# Side-chain substitutions in a minibinder against an ANTAR domain

The target was an ANTAR domain-containing protein from Mycobacteriaceae.

Target sequence: MFHRSAGGRMRAEGVPPLDGRRALDLAEGILIGLRRCSVQQAFDELVTVARRHKVTVLAVASALVELATDAPAVPGHGLEVRAAVQVEWGQLLRSGGVPRLAAG

Starting minibinder: QSIEEIERNKKIAREIILEFMDKNENYTYSSLKKFIKKFKNLSKHTYKYLRIYYYLLFYFDEEAIEKLLKQ

Here is the predicted structure of the unmutated complex.
């Protein structure tokens, strides 16, 4: 059995991940807590990051939840997305949710 | 008010997709795509963002996304 495209494994053949809705809710909640933003702003940030790194929003959301909960990485799975999330939010998470704000 | 209308249609599209996911725990990508198509004749701008979010959320296809954003 072979995949039609190795780079296209995320092309969502058949059934979406069962917990995708939950991962999205949790990721938005993490960003709301860290940035004090609206739900829509949190979603838009996930979209921006997903577009920048050319991955799905659900993959980004899942990886952000893993990073924020310090979940162990599964070897050989999602390394690209995990690296992207670390680049985008690693510093924010380490600082405890103090975004780069203007004084005031 | 064009910027505000865009933001409203994005918000509505997000809410529609999230509600579908809540109510259809065992949905398939095919059933979601069929559901989104129901909005084709209801709101041109909401339908645009529903399609964009389908590709962004579930099946990243940069060419499809960029084409839809330019419509």
């Amino acid at each position: 059995m072979f995949h039609r495209s190795a780079g296209g494994r995320m092309r969502a053949e058949g059934v979406p991940p069962l917990d995708g809705r939950r991962a999205l809710d949790l990721a938005e909640g993490i960003l709301i807590g860290l940035r004090r933003c609206s739900v829509q702003q949190a979603f838009d940030e996930l979209v921006t990051v997903a577009r920048r790194h050319k991955v799905t929003v659900l993959a980004v959301a899942s990886a952000l939840v893993e990073l924020a909960t310090d979940a162990p990485a599964v070897p050989g799975h999602g390394l690209e997305v995990r690296a992207a999330v670390q680049v985008e939010w690693g510093q924010l998470l380490r600082s405890g949710g103090v975004p780069r704000l203007a004084a005031g | 008010q064009s910027i505000e209308e865009i933001e409203r249609n994005k918000k509505i599209a997000r809410e529609i997709i999230l509600e579908f996911m809540d109510k259809n725990e065992n949905y398939t990508y095919s059933s979601l795509k069929k559901f989104i198509k129901k909005f084709k004749n209801l709101s041109k701008h909401t339908y645009k963002y529903l399609r964009i979010y389908y590709y962004l959320l579930f099946y990243f296809d940069e060419e499809a996304i960029e084409k839809l954003l330019k419509q």

All structures and outcomes below were computed rather than measured, and real binding may differ.

## Candidate 1: position 66

The first candidate changed E to S at position 66 in helix 4 of the binder, where glutamate formed a salt bridge with target R51. The modelled interface deteriorated sharply, and the starting design remained the parent sequence, the best design so far. No reliable binding mode emerged, perhaps because serine was too short to stay near R51.

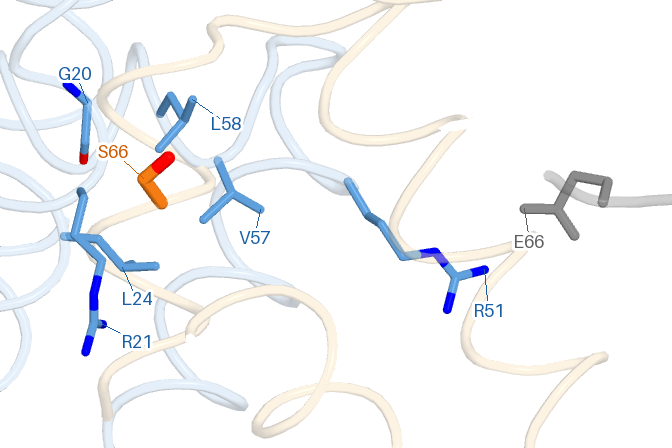
E to S at position 66, overlaid on the parent's pose near target R51, with the old side chain gray, the new one orange and target residues blue. Throughout, dashed lines are the polar contacts of just the one model drawn; the text goes by what most predictions agree on, which may be fewer bonds.

## Candidate 2: position 21

M21 in binder helix 1 rested against target R21. Substituting M to N at position 21 put the candidate far behind in the prediction, with no dependable placement on the target. A short, polar amide was probably a poor match for the hydrocarbon stem of arginine.

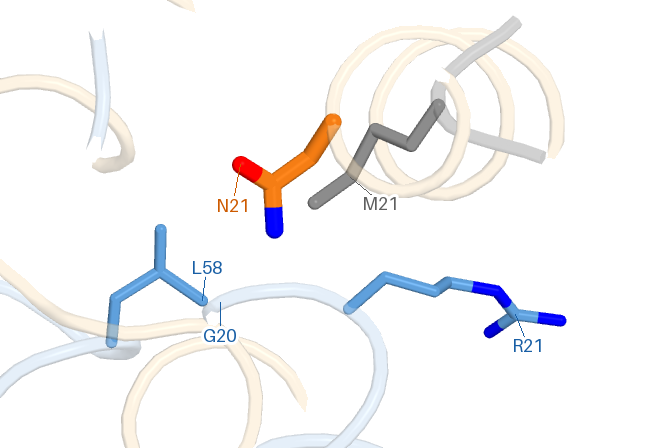
M to N at position 21, overlaid on the parent's pose near target G20, R21 and L58.

## Candidate 3: position 58

Next came F to E at position 58 in helix 3, replacing a ring that lay against target L58. The modelled interface deteriorated severely. The binder's position became uncertain, plausibly because a charge had replaced a hydrophobic contact.

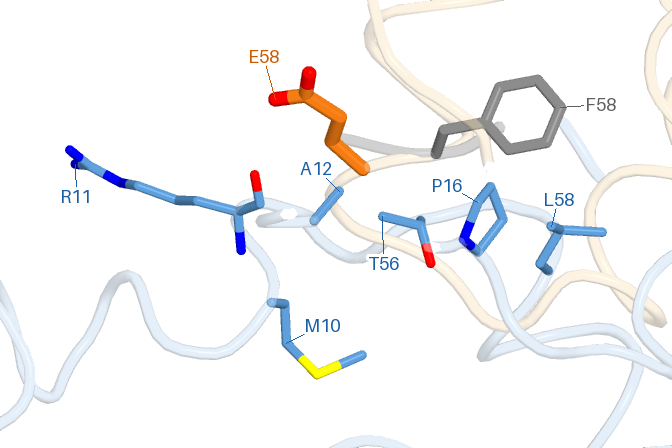
F to E at position 58, overlaid on the parent's pose near target P16, T56 and L58.

## Candidate 4: positions 57 and 69

This candidate combined L to Q at position 57 with L to W at position 69. Binder L57, in helix 3, contacted target F43, V57 and L58 and made a backbone hydrogen bond to the last; L69, in helix 4, only grazed target R51.

The pair came out behind in the prediction. W69 leaned on R51, but Q57 merely brushed target T56 and L58, and binder L56 lost contact with target V47. Poorer hydrophobic packing was a likely cause, although neither substitution was tested alone.

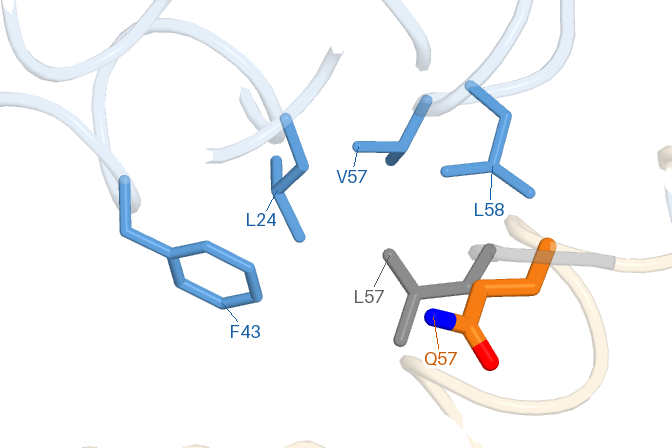
L to Q at position 57, with target L24, F43, V57 and L58.

## Candidate 5: position 57

A single substitution, L to F at position 57, placed an aromatic ring where leucine had met target F43, V57 and L58. The candidate fell far behind in the prediction and had no credible docked arrangement. Since both residues are hydrophobic, size or shape was the probable difficulty.

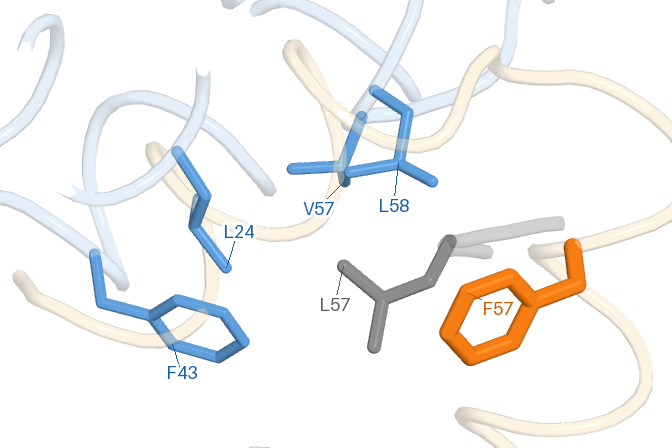
L to F at position 57, overlaid on the parent's pose near target L24, F43, V57 and L58.

## Candidate 6: position 29

Binder Y29, in helix 2, lay along the target loop from A12 to P16 and made a backbone hydrogen bond with G14. With Y to W at position 29, the modelled interface improved, and this candidate became the parent sequence.

W29 had no persistent target contact, and binder Y27 also lost its contact with target P16. The contacts did not explain the gain, but they suggested that holding this loop was unnecessary.

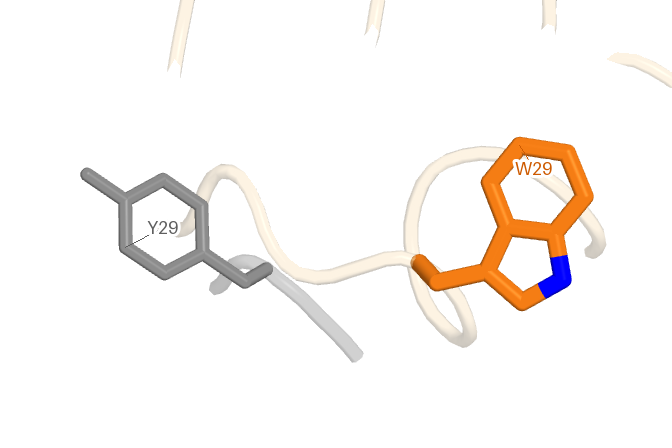
Y to W at position 29, with the old binder overlaid on the new pose and no target residue near enough to show.

## Candidate 7: position 66

The substitution E to Q at position 66 neutralized the glutamate paired with target R51. The modelled interface was essentially unchanged, so the parent sequence was kept. Q66 only skimmed R51, implying that this salt bridge was dispensable here. The earlier serine result may have reflected its shorter length, weaker helix preference or different parent.

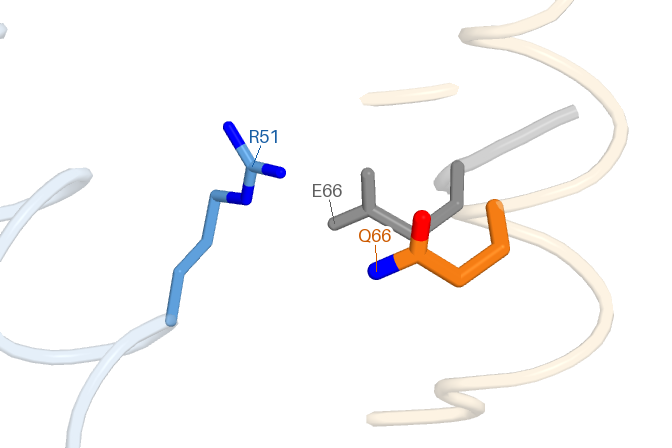
E to Q at position 66, with target R51.

## Candidate 8: positions 53 and 62

Y to S at position 53 was paired with E to L at position 62. Binder Y53, in helix 3, rested on target F43, while E62, in helix 4, lay against target K54 and formed a salt bridge with it. The modelled interface deteriorated greatly, leaving no well-defined complex. Losing the ring, the charge or both could have been responsible.

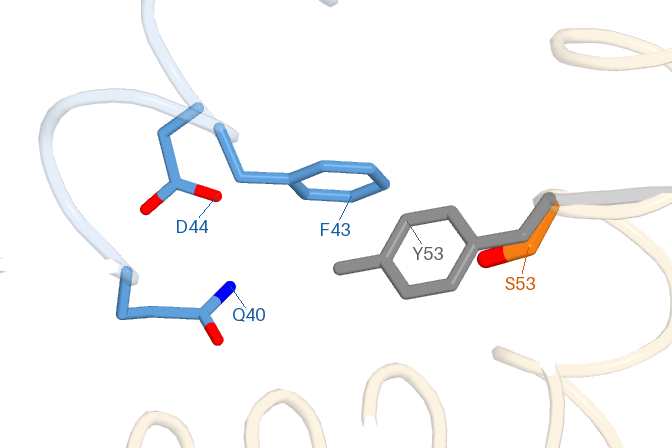
Y to S at position 53, overlaid on the parent's pose near target Q40, F43 and D44.

## Candidate 9: positions 7 and 22

Helix 1 received E to N at position 7 and D to E at position 22. Binder E7 sat near the similarly charged target D44, and D22 contacted target R21 and formed a salt bridge with it. This candidate came out far behind in the prediction and could not be placed reliably. The contacts offered little explanation, since one substitution removed a likely repulsion and the other conserved charge.

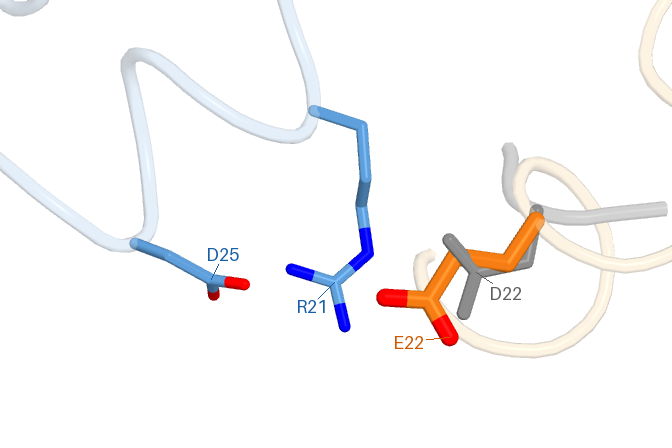
D to E at position 22, overlaid on the parent's pose near target R21 and D25.

## Candidate 10: position 14

Binder R14, in helix 1, formed a salt bridge with target E28 and lay against F43. After the substitution R to I at position 14, the modelled interface deteriorated markedly.

Isoleucine still touched F43, but the salt bridge was gone and the binder shifted. Binder M21 lost target L58, and binder L56 lost target V47. Arginine's long reach to E28 had probably helped orient the whole binder.

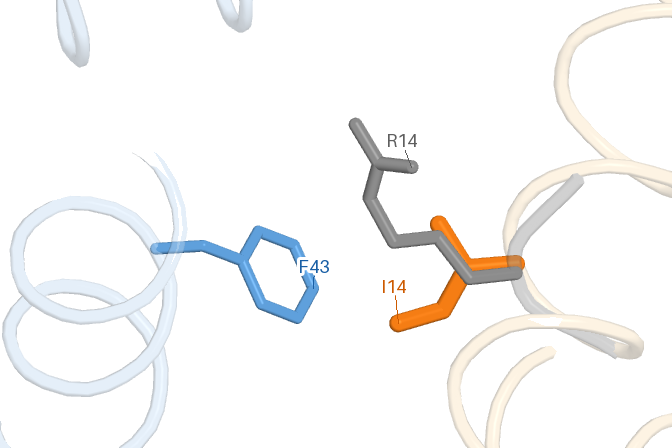
R to I at position 14 beside target F43, with the old binder overlaid on the new pose.

## Candidate 11: positions 21 and 57

Here M to A at position 21 accompanied L to E at position 57. Binder M21 contacted target G20, R21 and L58, and binder L57 contacted target F43, V57 and L58. The prediction left this candidate far behind, without a trustworthy binding mode. Shortening one hydrophobic side chain and charging another probably disrupted packing around target L58, though their effects could not be separated.

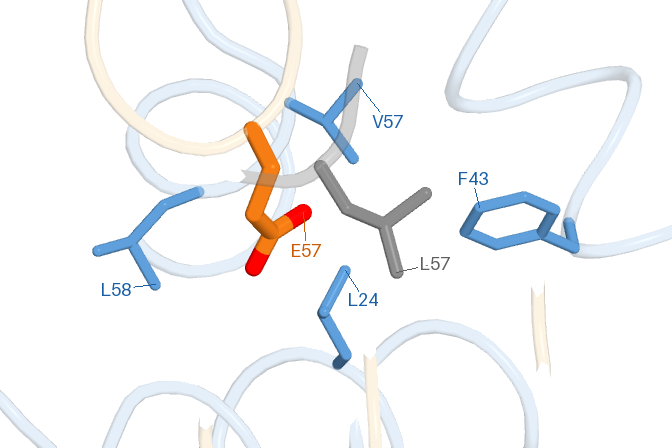
L to E at position 57, with target L24, F43, V57 and L58.

## Candidate 12: positions 56 and 60

The substitutions were L to A at position 56 and F to A at position 60. Binder L56, in helix 3, touched target V47 and R51 and made a backbone hydrogen bond with V57. F60, in the following loop, lay against target R51, K54 and V55.

The candidate came out ahead in the prediction and became the parent sequence. A56 kept the backbone bond, and A60 contacted target V55 and T56. Binder Y53 gained hydrogen bonds to target Q40 and D44, and binder R14 gained contact with Q40. Binder E7 no longer sat close to D44, L57 lost target F43, and E62 now paired with target R51 instead of K54. The smaller side chains may together have let the binder settle more favorably.

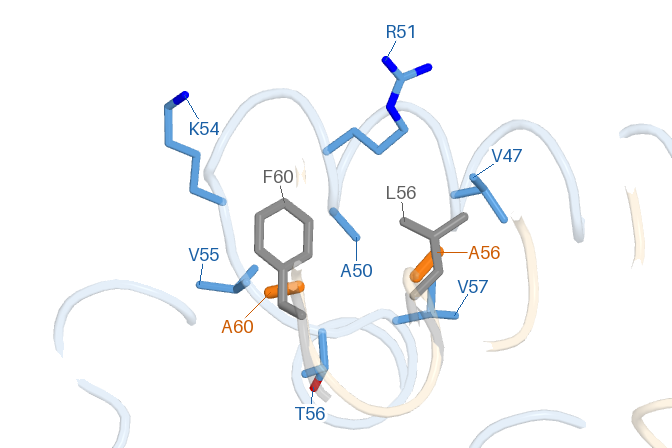
L to A at position 56 and F to A at position 60, with target V47, R51, K54, V55, T56 and V57.

## Candidate 13: positions 22 and 62

D to E at position 22 was combined with E to F at position 62. The original acids formed salt bridges with target R21 and R51, respectively. The modelled interface deteriorated.

E22 kept its salt bridge, while F62 spread over target A50, R51, K54 and V55. New salt bridges joined binder K10 to target D44 and binder E66 to target R51. These gains evidently did not offset the cost, which may have come from losing E62's charge or lengthening residue 22.

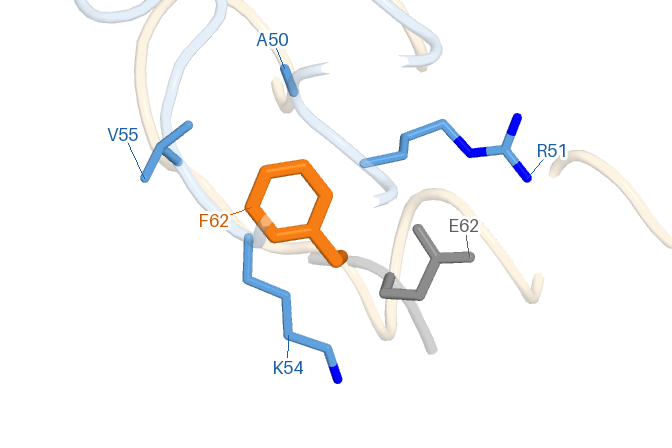
E to F at position 62, with target A50, R51, K54 and V55.

## Candidate 14: position 60

Binder A60 contacted target V55 and T56. Changing A to L at position 60 left the candidate behind in the prediction. Leucine touched target K54 and V55 but lost T56, and binder K10 gained a salt bridge with target D44. This isolated substitution suggested that a small residue fitted the loop better.

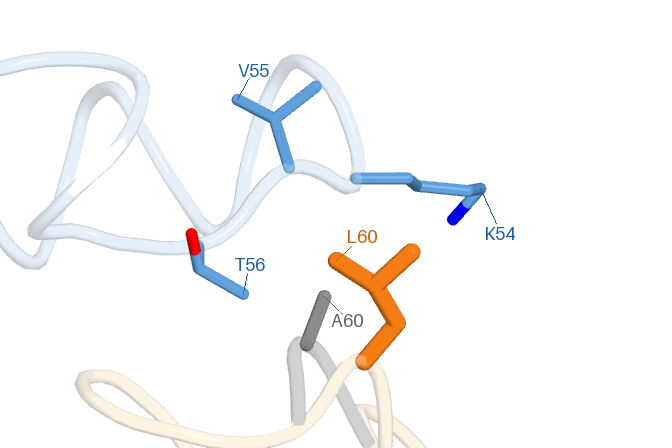
A to L at position 60, with target K54, V55 and T56.

## Candidate 15: positions 11 and 57

This candidate carried K to R at position 11 and L to I at position 57. Binder K11, in helix 1, grazed target Q40, while L57 contacted target V57 and L58. It finished about level in the prediction, and the parent sequence stayed. R11 remained peripheral, and I57 kept leucine's contacts while adding target F43. Preserving charge at one site and hydrophobic volume at the other probably explained the tolerance.

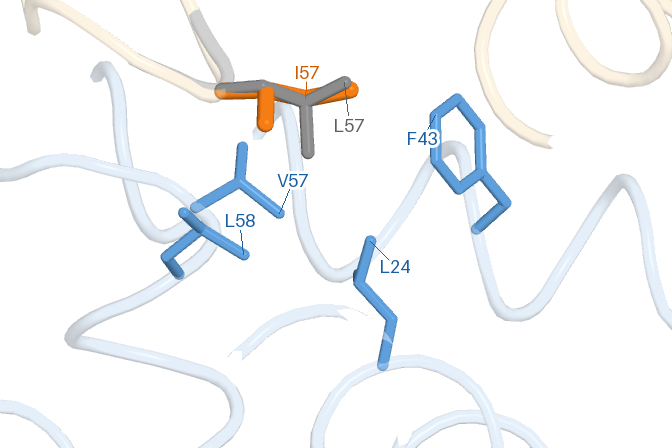
L to I at position 57, with target L24, F43, V57 and L58.

## Candidate 16: positions 27 and 56

Y to Q at position 27 altered a binder loop residue with no lasting target contact. Alongside it, A to E at position 56 replaced the alanine whose backbone bonded to target V57. The modelled interface deteriorated.

Q27 stayed clear of the target. E56 kept the backbone bond, touched target V47 and R51, and formed a salt bridge with R51. However, binder E62 switched from R51 to target K54, and binder Y53 lost its hydrogen bond to target D44. The new glutamate may have displaced better interactions, although it was not tested alone.

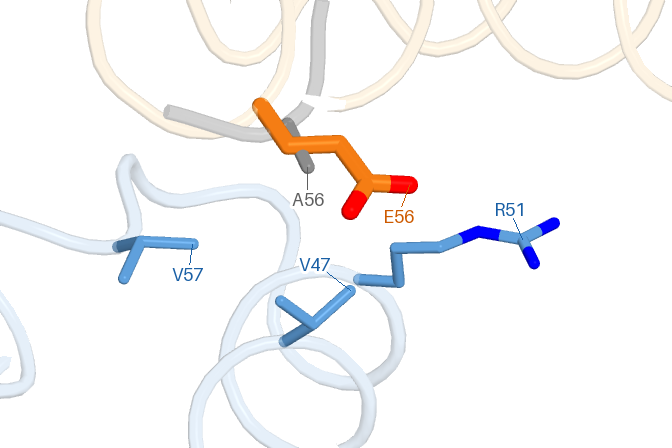
A to E at position 56, with target V47, R51 and V57.

## Candidate 17: position 27

The substitution Y to D at position 27 again replaced the tyrosine that lacked a steady target partner. The modelled interface held about even, and the parent sequence was retained. D27 made only glancing contact with target R9, consistent with a position outside the main interface.

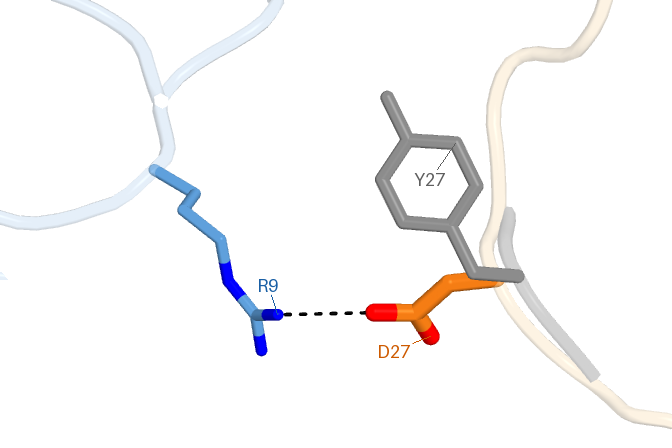
Y to D at position 27, with target R9.

## Candidate 18: position 57

With L to W at position 57, an indole replaced the leucine touching target V57 and L58. The candidate came out far behind in the prediction.

W57 additionally reached target L24 and F43, and binder M21 gained target G20. Yet binder M21 and F58 both lost target L58, and binder R14 lost target V39. The bulky ring probably pushed neighboring residues off their partners, in keeping with the phenylalanine result.

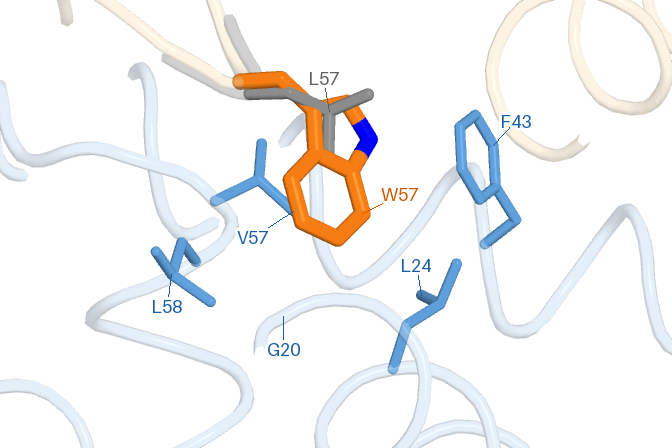
L to W at position 57, with target G20, L24, F43, V57 and L58.

## Candidate 19: positions 18 and 21

Helix 1 received L to H at position 18 and M to F at position 21. Binder L18 lay against target R21 and L24, and M21 against target R21 and L58. The modelled interface deteriorated.

H18 kept L24 and hydrogen bonded to target D25 and E28. F21 contacted R21 and L24, with a backbone hydrogen bond to R21, but no longer touched L58. Binder Y53 lost target V47 and its bond to D44. These losses may have outweighed the new bonds, with neither substitution separately accountable.

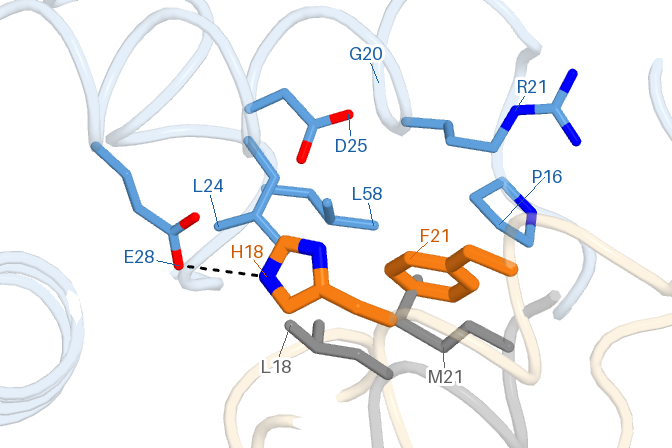
L to H at position 18 and M to F at position 21, with target R21, L24, D25, E28 and L58.

## The resulting design and the target's preferences

Candidate 12 was the best overall, carrying Y to W at position 29, L to A at position 56 and F to A at position 60. It came out far ahead of the starting design in the prediction, with a confidently modelled interface.

Final minibinder: QSIEEIERNKKIAREIILEFMDKNENYTWSSLKKFIKKFKNLSKHTYKYLRIYYYALFYADEEAIEKLLKQ

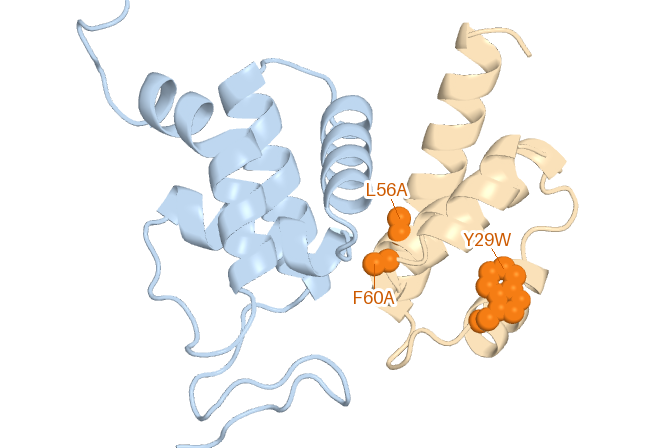
The final complex, with the target pale blue, the binder pale orange and side chains that differ from the start as orange spheres.

The predictions favored a snug hydrophobic center around target L58, supplied by binder M21, F58 and leucine or isoleucine at position 57, with binder L18 nearby on target R21 and L24. Candidates with aromatic or polar residues at position 57, or polar residues at 21 or 58, all fell behind.

Around this center, the favored design used binder R14 to reach target E28, D22 to pair with target R21, and E62 to pair with target R51, which binder I65 also touched. Binder Y53 covered target F43 and V47 while hydrogen bonding to Q40 and D44. Among these positions, only R14 was tested alone.

The predictions also favored small side chains at binder positions 56 and 60, where the backbone of A56 bonded to target V57 and A60 met target V55 and T56. Contact with the target's A12 to P16 loop appeared unnecessary. Above all, they argued against adding bulk or new polar contacts at the expense of the packing on target L58 or the hydrogen bond from binder Y53 to target D44.